Changing a nanobody against a bacterial Fic-like protein

The target is a bacterial Filamentation induced by cAMP protein Fic-like C-terminal domain-containing protein, possibly just one domain of it.

Target sequence: MNTGQVTGEIKKLVQVCISELSRKELQSKLKLKHRDNFTDKYLKPALEAGFIEMTIPEKPRSSKQKYRLTIKGKSILEVIVYNKFMKEVVK

Starting nanobody, numbered sequentially along the chain: QVQLQESGGGLVQAGGSLRLSCAASGSSDGILIVTWYRQAPGKQREWVATMLSFGRLMYASSVEGRFTLSRDNAKNTVYLQMNSLKPEDTAVYYCNLEEDLEDYWGQGTQVTVSS

Predicted complex (target, then binder):
């Protein structure tokens, strides 16, 4: 998995998406106050790149909508963590 | 606020085993990313092992095959089972919990492995 194409915003979102979480829960975990900034810089890019997915994709505006990591999202999280600790241990 | 308590350290002979615990208390909604580090006097802190939120386990090569992470969600506790201990494993072991992009640290537990 190539992480050079993953923004800092997407990396942060992937790190807080610990389960199936609502938009509001994700935004709160990132400590972001402005919904449009969260949506435009974090949520939409992560959805478009395939790192997260809707739990109710047929009803995109559902008040019950939640988001979860895809397989691709989990793989990026592993790479982020590996890169964080690689130089402390492996050569 | 989350508080971490490490336990399970002590003095053990080479080849022995210890199980460290990292118990989280407070208003956390669960253990997100838990990392064990260790630091011997006069040396840099060294990564030991990490548990990711979805259960993926990662180990430093120096401990892989000897150390095992596990989790008890009901107790909000992560364990580090340390087998086949060597004198070079001697260090203060620290637990780090990442939650909502914030780091929480315990005070550390001393592990001493004698030959």
């Amino acid at each position: 998995m190539n992480t050079g194409q993953v923004t800092g915003e997407i990396k942060k979102l992937v790190q807080v998406c610990i389960s199936e979480l609502s938009r509001k829960e994700l935004q709160s975990k990132l400590k972001l106050k402005h919904r449009d900034n969260f949506t435009d810089k974090y949520l939409k890019p992560a959805l478009e790149a395939g790192f997260i997915e809707m739990t109710i994709p047929e009803k995109p505006r559902s008040s019950k909508q939640k988001y979860r990591l895809t397989i691709k999202g989990k793989s990026i999280l592993e790479v982020i963590v590996y890169n964080k600790f690689m130089k402390e241990v492996v050569k | 606020q989350v508080q971490l308590q490490e336990s399970g350290g002590g003095l053990v002979q080479a080849g022995g085993s210890l199980r460290l615990s990292c118990a989280a208390s407070g208003s956390s909604d669960g253990i997100l990313i838990v990392t064990w580090y260790r630091q011997a006097p006069g040396k840099q802190r060294e990564w030991v092992a990490t548990m990711l939120s979805f259960g993926r386990l990662m180990y430093a090569s120096s401990v892989e095959g000897r150390f095992t992470l596990s989790r008890d969600n009901a107790k909000n506790t992560v364990y580090l089972q340390m087998n086949s201990l060597k004198p070079e494993d001697t260090a203060v072991y620290y637990c780090n919990l990442e939650e909502d992009l914030e780091d929480y640290w315990g005070q550390g537990t001393q592990v001493t492995v004698s030959s």

All structures and binding effects here are computed, not measured.

Problem: The nanobody's F54, in CDR2, lies against the target's K74, L77 and E78. Would the F54N mutant be predicted to bind more weakly or more strongly than the template, meaning the current best design?

Solution: More weakly, most likely. The mutant cannot be placed reliably on the target. A small amide probably cannot replace a ring covering this stretch of helix.

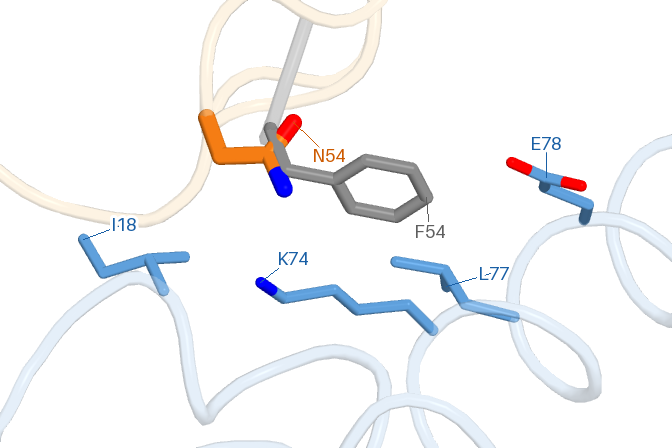
F54N near the target's I18, K74, L77 and E78, with the old side chain gray, the new one orange and target residues blue. Throughout, dashed lines are the polar contacts of just the one model drawn; some don't hold up in repeat predictions, and the text doesn't count them.

Problem: L52, also in CDR2, rests on the target's E78 and V81. What verdict would you give L52I?

Solution: Neutral; predicted binding is flat, and the template stays. Isoleucine, similarly sized and nonpolar, keeps both contacts, though neighbouring S53 loses the target's I18.

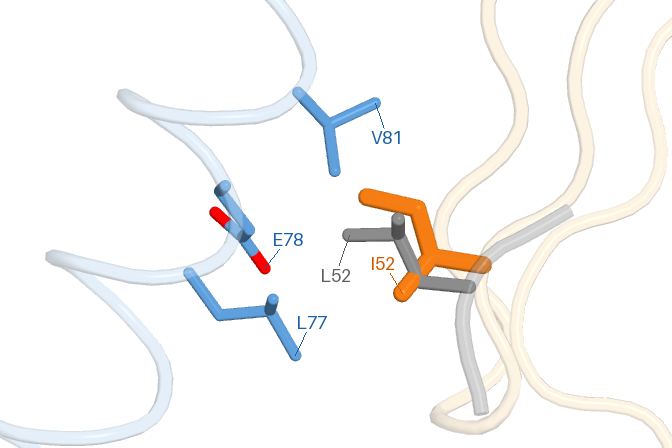
L52I near the target's L77, E78 and V81.

Problem: L32, in CDR1, touches the target's I18. What binding outcome is expected for L32I?

Solution: Likely comparable to the template, so the change is not kept. Isoleucine still meets I18, and the different branching seems to matter little.

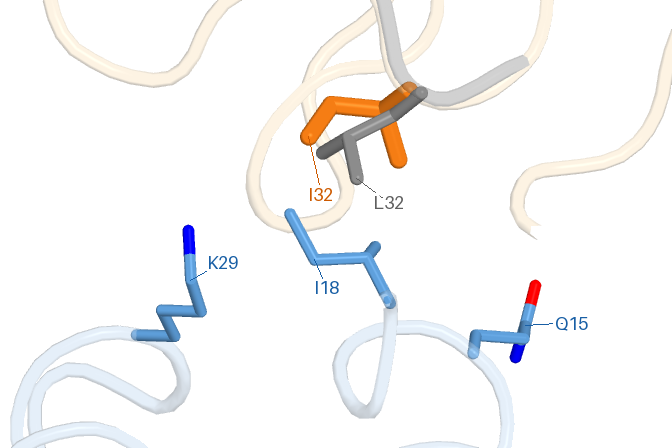
L32I near the target's Q15, I18 and K29.

Problem: E102, in CDR3, forms a salt bridge with the target's K31. How would E102Y affect the bound state?

Solution: It is predicted to be destabilised, and no dependable binding arrangement emerges. Uncharged tyrosine cannot form the salt bridge, which probably helps anchor the loop.

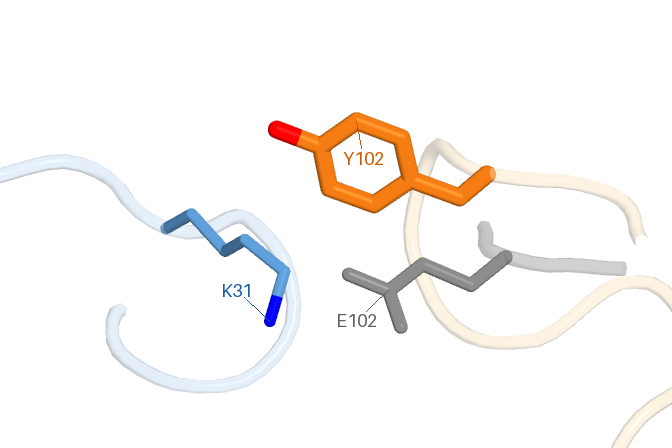
E102Y near the target's K31.

Problem: F54I replaces the ring that covers the target's K74, L77 and E78. Would this mutant be predicted to bind more weakly or more strongly?

Solution: More weakly, most likely, and its position on the target is uncertain. Since asparagine also falls short, the site seems to need phenylalanine's size or flat shape, beyond simple hydrophobicity.

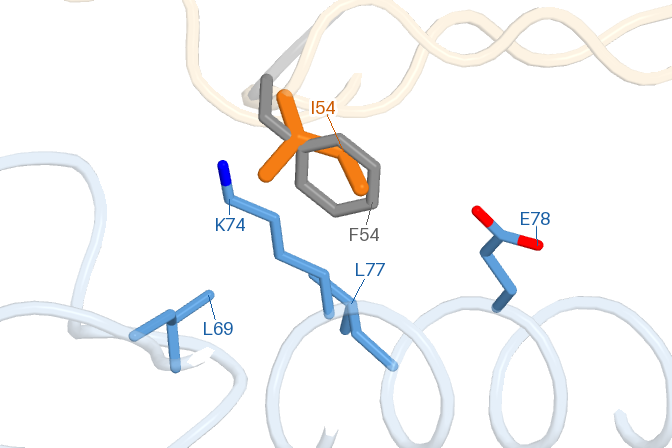
F54I laid onto the template's pose, near the target's L69, K74, L77 and E78.

Problem: What verdict would you give L32N, which puts a polar side chain at the CDR1 position touching the target's I18?

Solution: Very favourable; predicted binding rises sharply, and this mutant becomes the template. N32 still touches I18, and the nanobody's W105 now meets the target's E88. These contacts do not explain so large a gain; an effect on loop shape is one possibility.

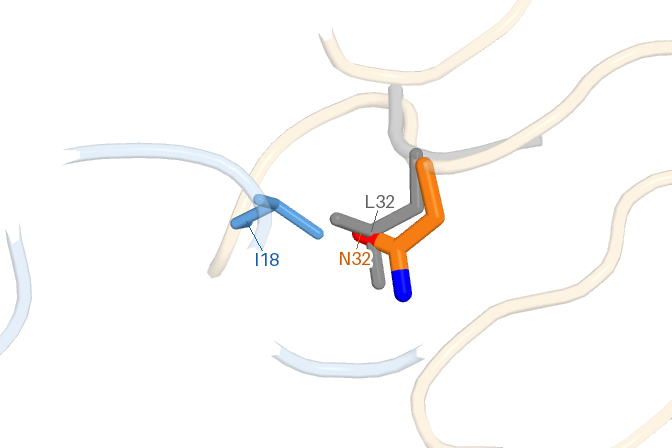
L32N near the target's I18.

Problem: What binding outcome is expected for L52R, at the CDR2 position resting on the target's E78 and V81?

Solution: Likely severely impaired, with no trustworthy model of the complex. Arginine could in principle pair with E78, but a site that accepts leucine and isoleucine probably has little room for a long, charged group.

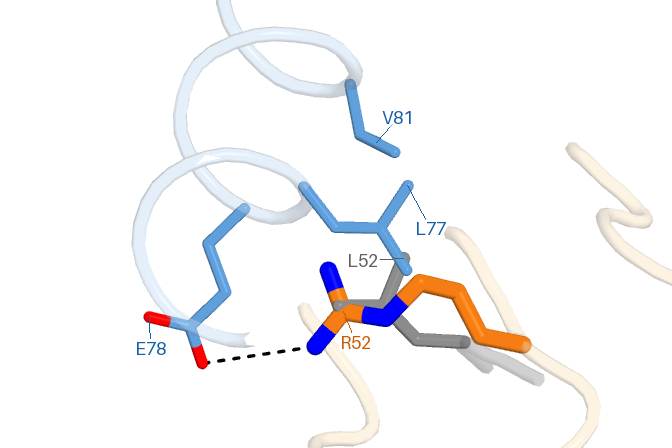
L52R near the target's L77, E78 and V81.

Problem: In the present template, M58 of CDR2 leans on the target's F85. How would M58Q affect the bound state?

Solution: It is predicted to be destabilised. Q58 only grazes E78 and F85, although the nanobody's F54 gains contact with E78. A polar amide is probably a poorer partner than methionine for the aromatic ring.

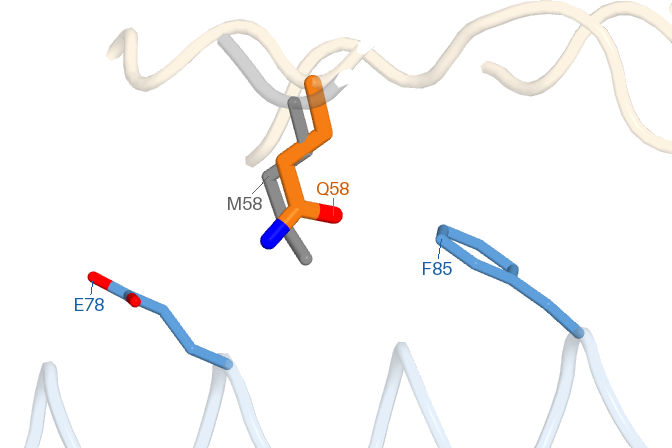
M58Q near the target's E78 and F85.

Problem: D29 in CDR1 and D100 in CDR3 both form salt bridges with the target's K29, and D100 also lies against it. Would D29L with D100A be expected to bind more weakly or more strongly?

Solution: Far more weakly, most likely. L29 finds no lasting partner, and A100 touches K29 without pairing charges. Contacts around the target's I18 and E88 also rearrange. Leaving K29 without its acids is the probable cost, though neither change is tested alone.

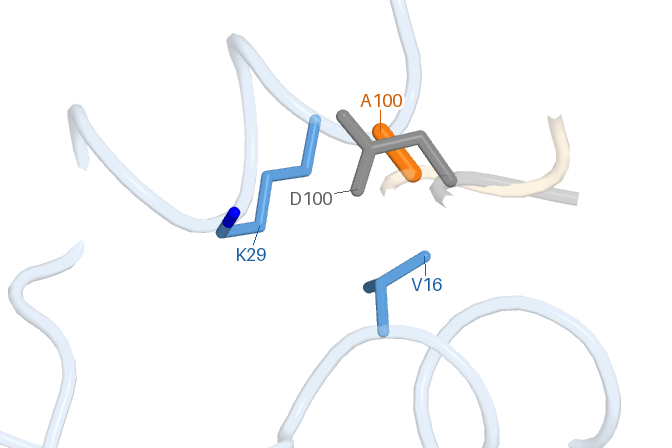
D100A near the target's V16 and K29.

Problem: What verdict would you give D29E with D100T, changing the same partners of the target's K29?

Solution: Very unfavourable; predicted binding drops steeply, and the mutant has no reliable placement. Keeping an acid at 29 is not enough. Both double mutants remove D100, which suggests it matters, but the longer E29 could share the blame.

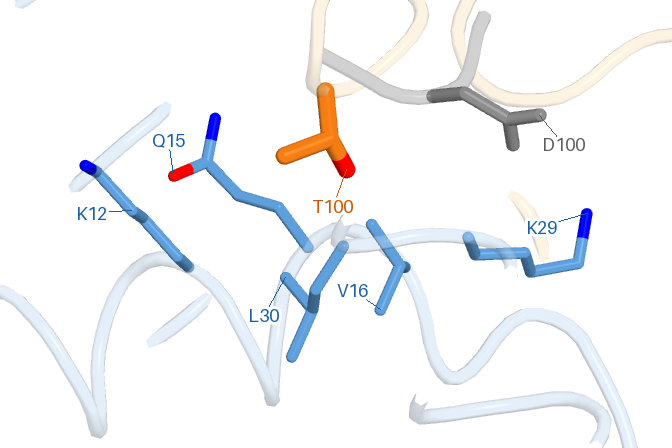
D100T laid onto the template's pose, near the target's K12, Q15, V16, K29 and L30.

Problem: L57, in CDR2, has no consistent target contact, while E98, in CDR3, hydrogen-bonds to the target's Q15 and forms a salt bridge with K84. What binding outcome is expected for L57K with E98D?

Solution: Likely impaired. K57 stays unengaged, D98 hardly reaches Q15 or K84, and the nanobody's W105 loses E88. Aspartate may simply be too short, though a cost from L57K cannot be excluded.

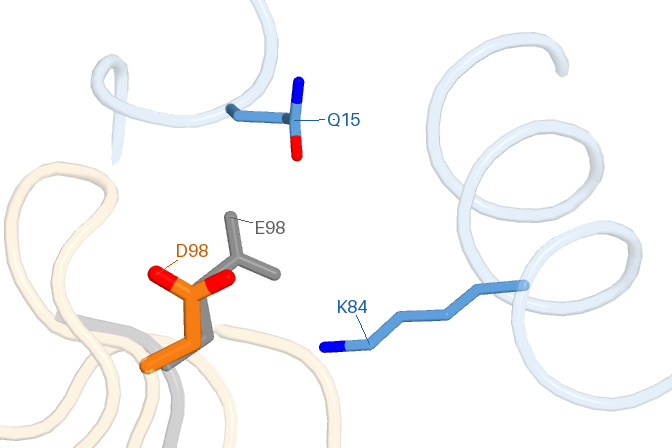
E98D near the target's Q15 and K84.

Problem: How would L52I with E98Y affect the bound state, given that L52 meets the target's E78 and V81, and E98 its Q15 and K84?

Solution: It is predicted to be stabilised, and both changes enter the template. I52 keeps leucine's contacts. Y98 retains a hydrogen bond to Q15 and lies against K84 and F85. In the framework, Y37 now touches the target's F85 and hydrogen-bonds to its backbone, and W47 meets M86. Y37 and R45 leave E88, and T50 leaves F85. Since L52I alone was neutral on an earlier template, tyrosine's reach and ring probably supply the gain.

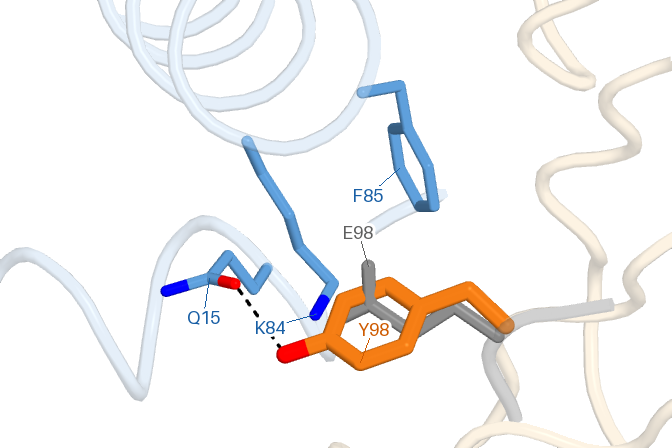
E98Y near the target's Q15, K84 and F85.

Problem: N96, in CDR3, only brushes the target's F85. Would N96K be predicted to bind more weakly or more strongly?

Solution: More weakly, most likely. K96 gains a salt bridge with the target's E88, but the nanobody's acidic D103 ends up near that same acid, Y37 loses F85 and W47 loses M86. The new charge pair apparently does not repay the disruption.

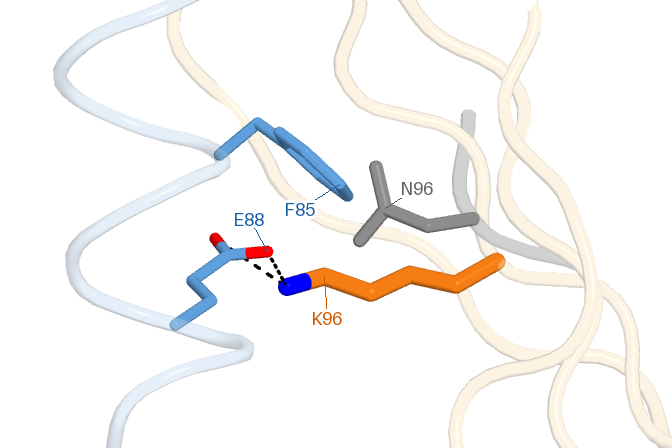
N96K near the target's F85 and E88.

Problem: T35, in CDR1, sits against the target's F85. What verdict would you give T35M?

Solution: Neutral; predicted binding is about level, and T35 stays. M35 reaches K84 as well as F85. The nanobody's T50 and M58 gain F85, but Y98 loses it, Y37 loses its backbone hydrogen bond and W47 leaves M86. Gains and losses seem to cancel.

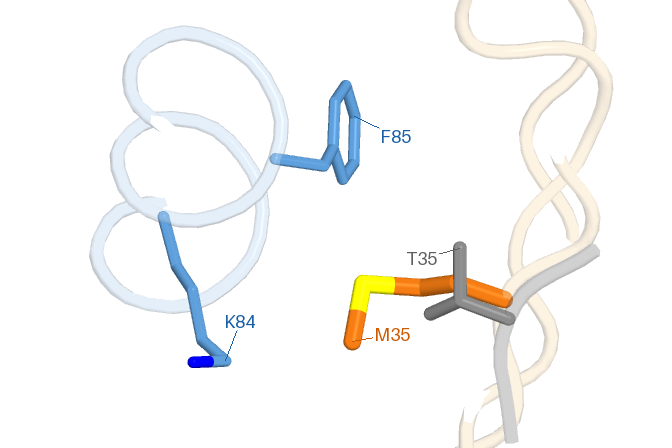
T35M near the target's K84 and F85.

Problem: L101, in CDR3, nestles among the target's K12, Q15 and V16. What binding outcome is expected for L101A?

Solution: Likely much impaired. A101 makes only glancing contact with V16 and K29, and the hold on F85 by Y37 and Y98 is lost, despite new contacts elsewhere. A methyl group probably leaves leucine's niche on this helix unfilled.

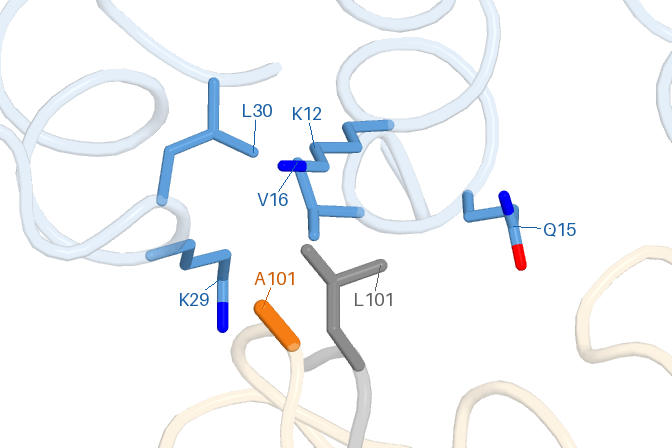
L101A near the target's K12, Q15, V16, K29 and L30.

Problem: In CDR2, I52 rests on the target's E78 and V81, and S53 skims its I18. How would I52L with S53I affect the bound state?

Solution: It is predicted to be destabilised. L52 keeps the same partners, while I53 and the nanobody's D29 both come against I18, so the contacts do not explain the loss. Leucine and isoleucine were interchangeable at 52 earlier, making S53I the likelier, though unproven, cause.

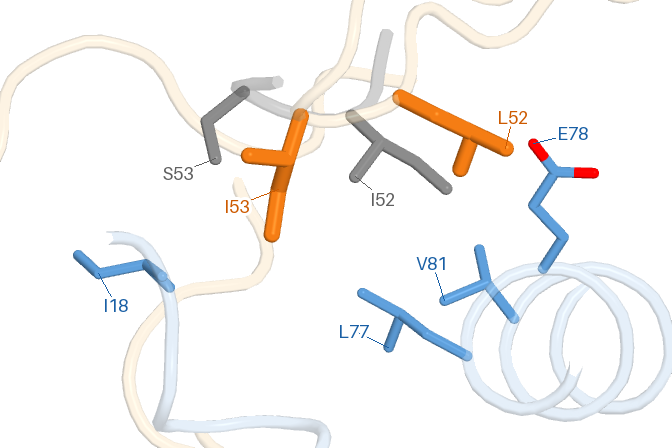
I52L and S53I near the target's I18, L77, E78 and V81.

Problem: Y98 hydrogen-bonds to the target's Q15 and lies against K84 and F85. Would Y98K be expected to bind more weakly or more strongly?

Solution: Far more weakly, most likely, with no convincing bound arrangement. Lysine removes the ring and brings a positive charge toward K84, where repulsion is plausible.

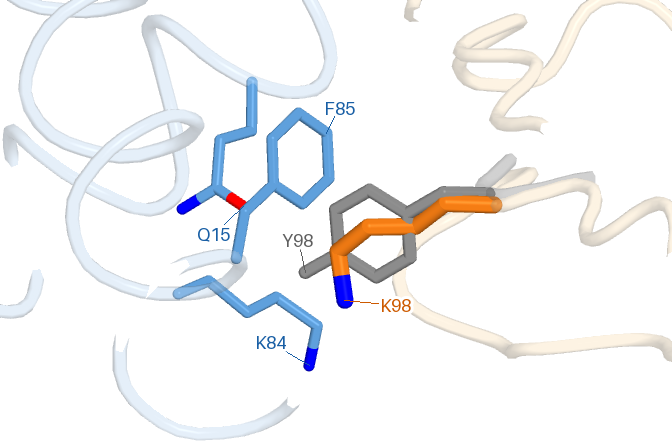
Y98K near the target's Q15, K84 and F85.

Problem: I31, in CDR1, touches the target's I18. What verdict would you give I31N?

Solution: Favourable; predicted binding goes up, and the change is kept. N31 hydrogen-bonds to the target's S19, while the nanobody's F54 picks up I18 and I52 shifts from E78 to L77. The loop seems to gain a polar anchor while I18 stays covered.

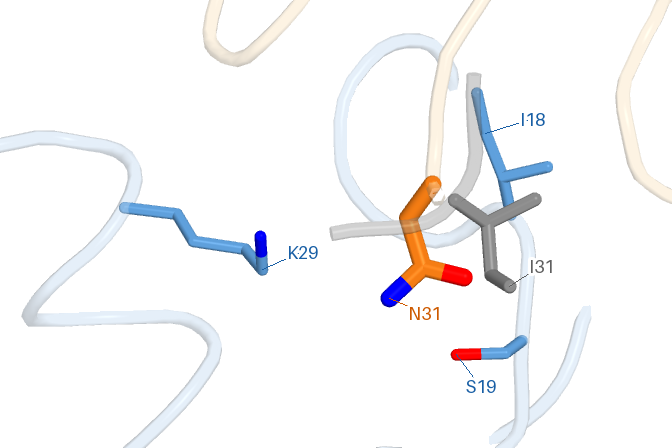
I31N near the target's I18, S19 and K29.

The best design carries I31N, L32N, L52I and E98Y. It has a confidently modelled interface and is predicted to bind far better than the start.

Final sequence: QVQLQESGGGLVQAGGSLRLSCAASGSSDGNNIVTWYRQAPGKQREWVATMISFGRLMYASSVEGRFTLSRDNAKNTVYLQMNSLKPEDTAVYYCNLYEDLEDYWGQGTQVTVSS

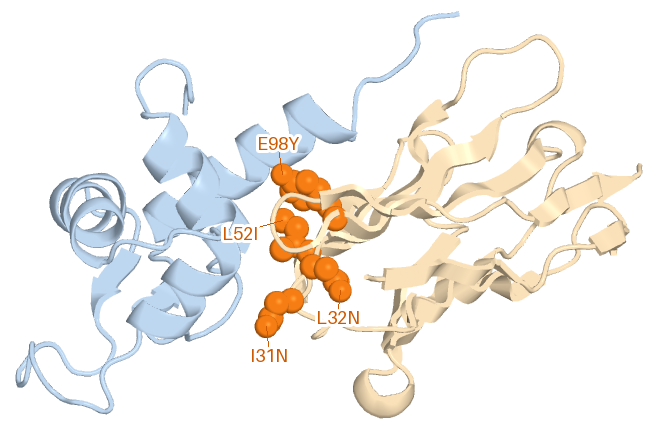
The final complex, with the target pale blue, the nanobody pale orange and side chains that differ from the start as orange spheres.

For this target, the predictions favor a nonpolar centre with well-placed charges around it. The nanobody's F54 supplies a ring for the target's I18, K74 and L77, isoleucine or leucine at 52 covers V81, and L101 fills the niche by K12, Q15 and V16. Tyrosine at 98 spans Q15, K84 and F85, supported by Y37 at F85 and by W47 and M58 at M86. In CDR1, asparagine is preferred at 31, where it reaches S19, and at 32, for less clear reasons.

The predictions also favor keeping acids opposite the target's lysines: D29 and D100 for K29, and E102 for K31. D103 pairs with K84 and R56 with E78, though neither position was varied. The predictions argue against positive charges at 52, 96 or 98, smaller side chains at 54 or 101, glutamine at 58 and, more tentatively, isoleucine at 53.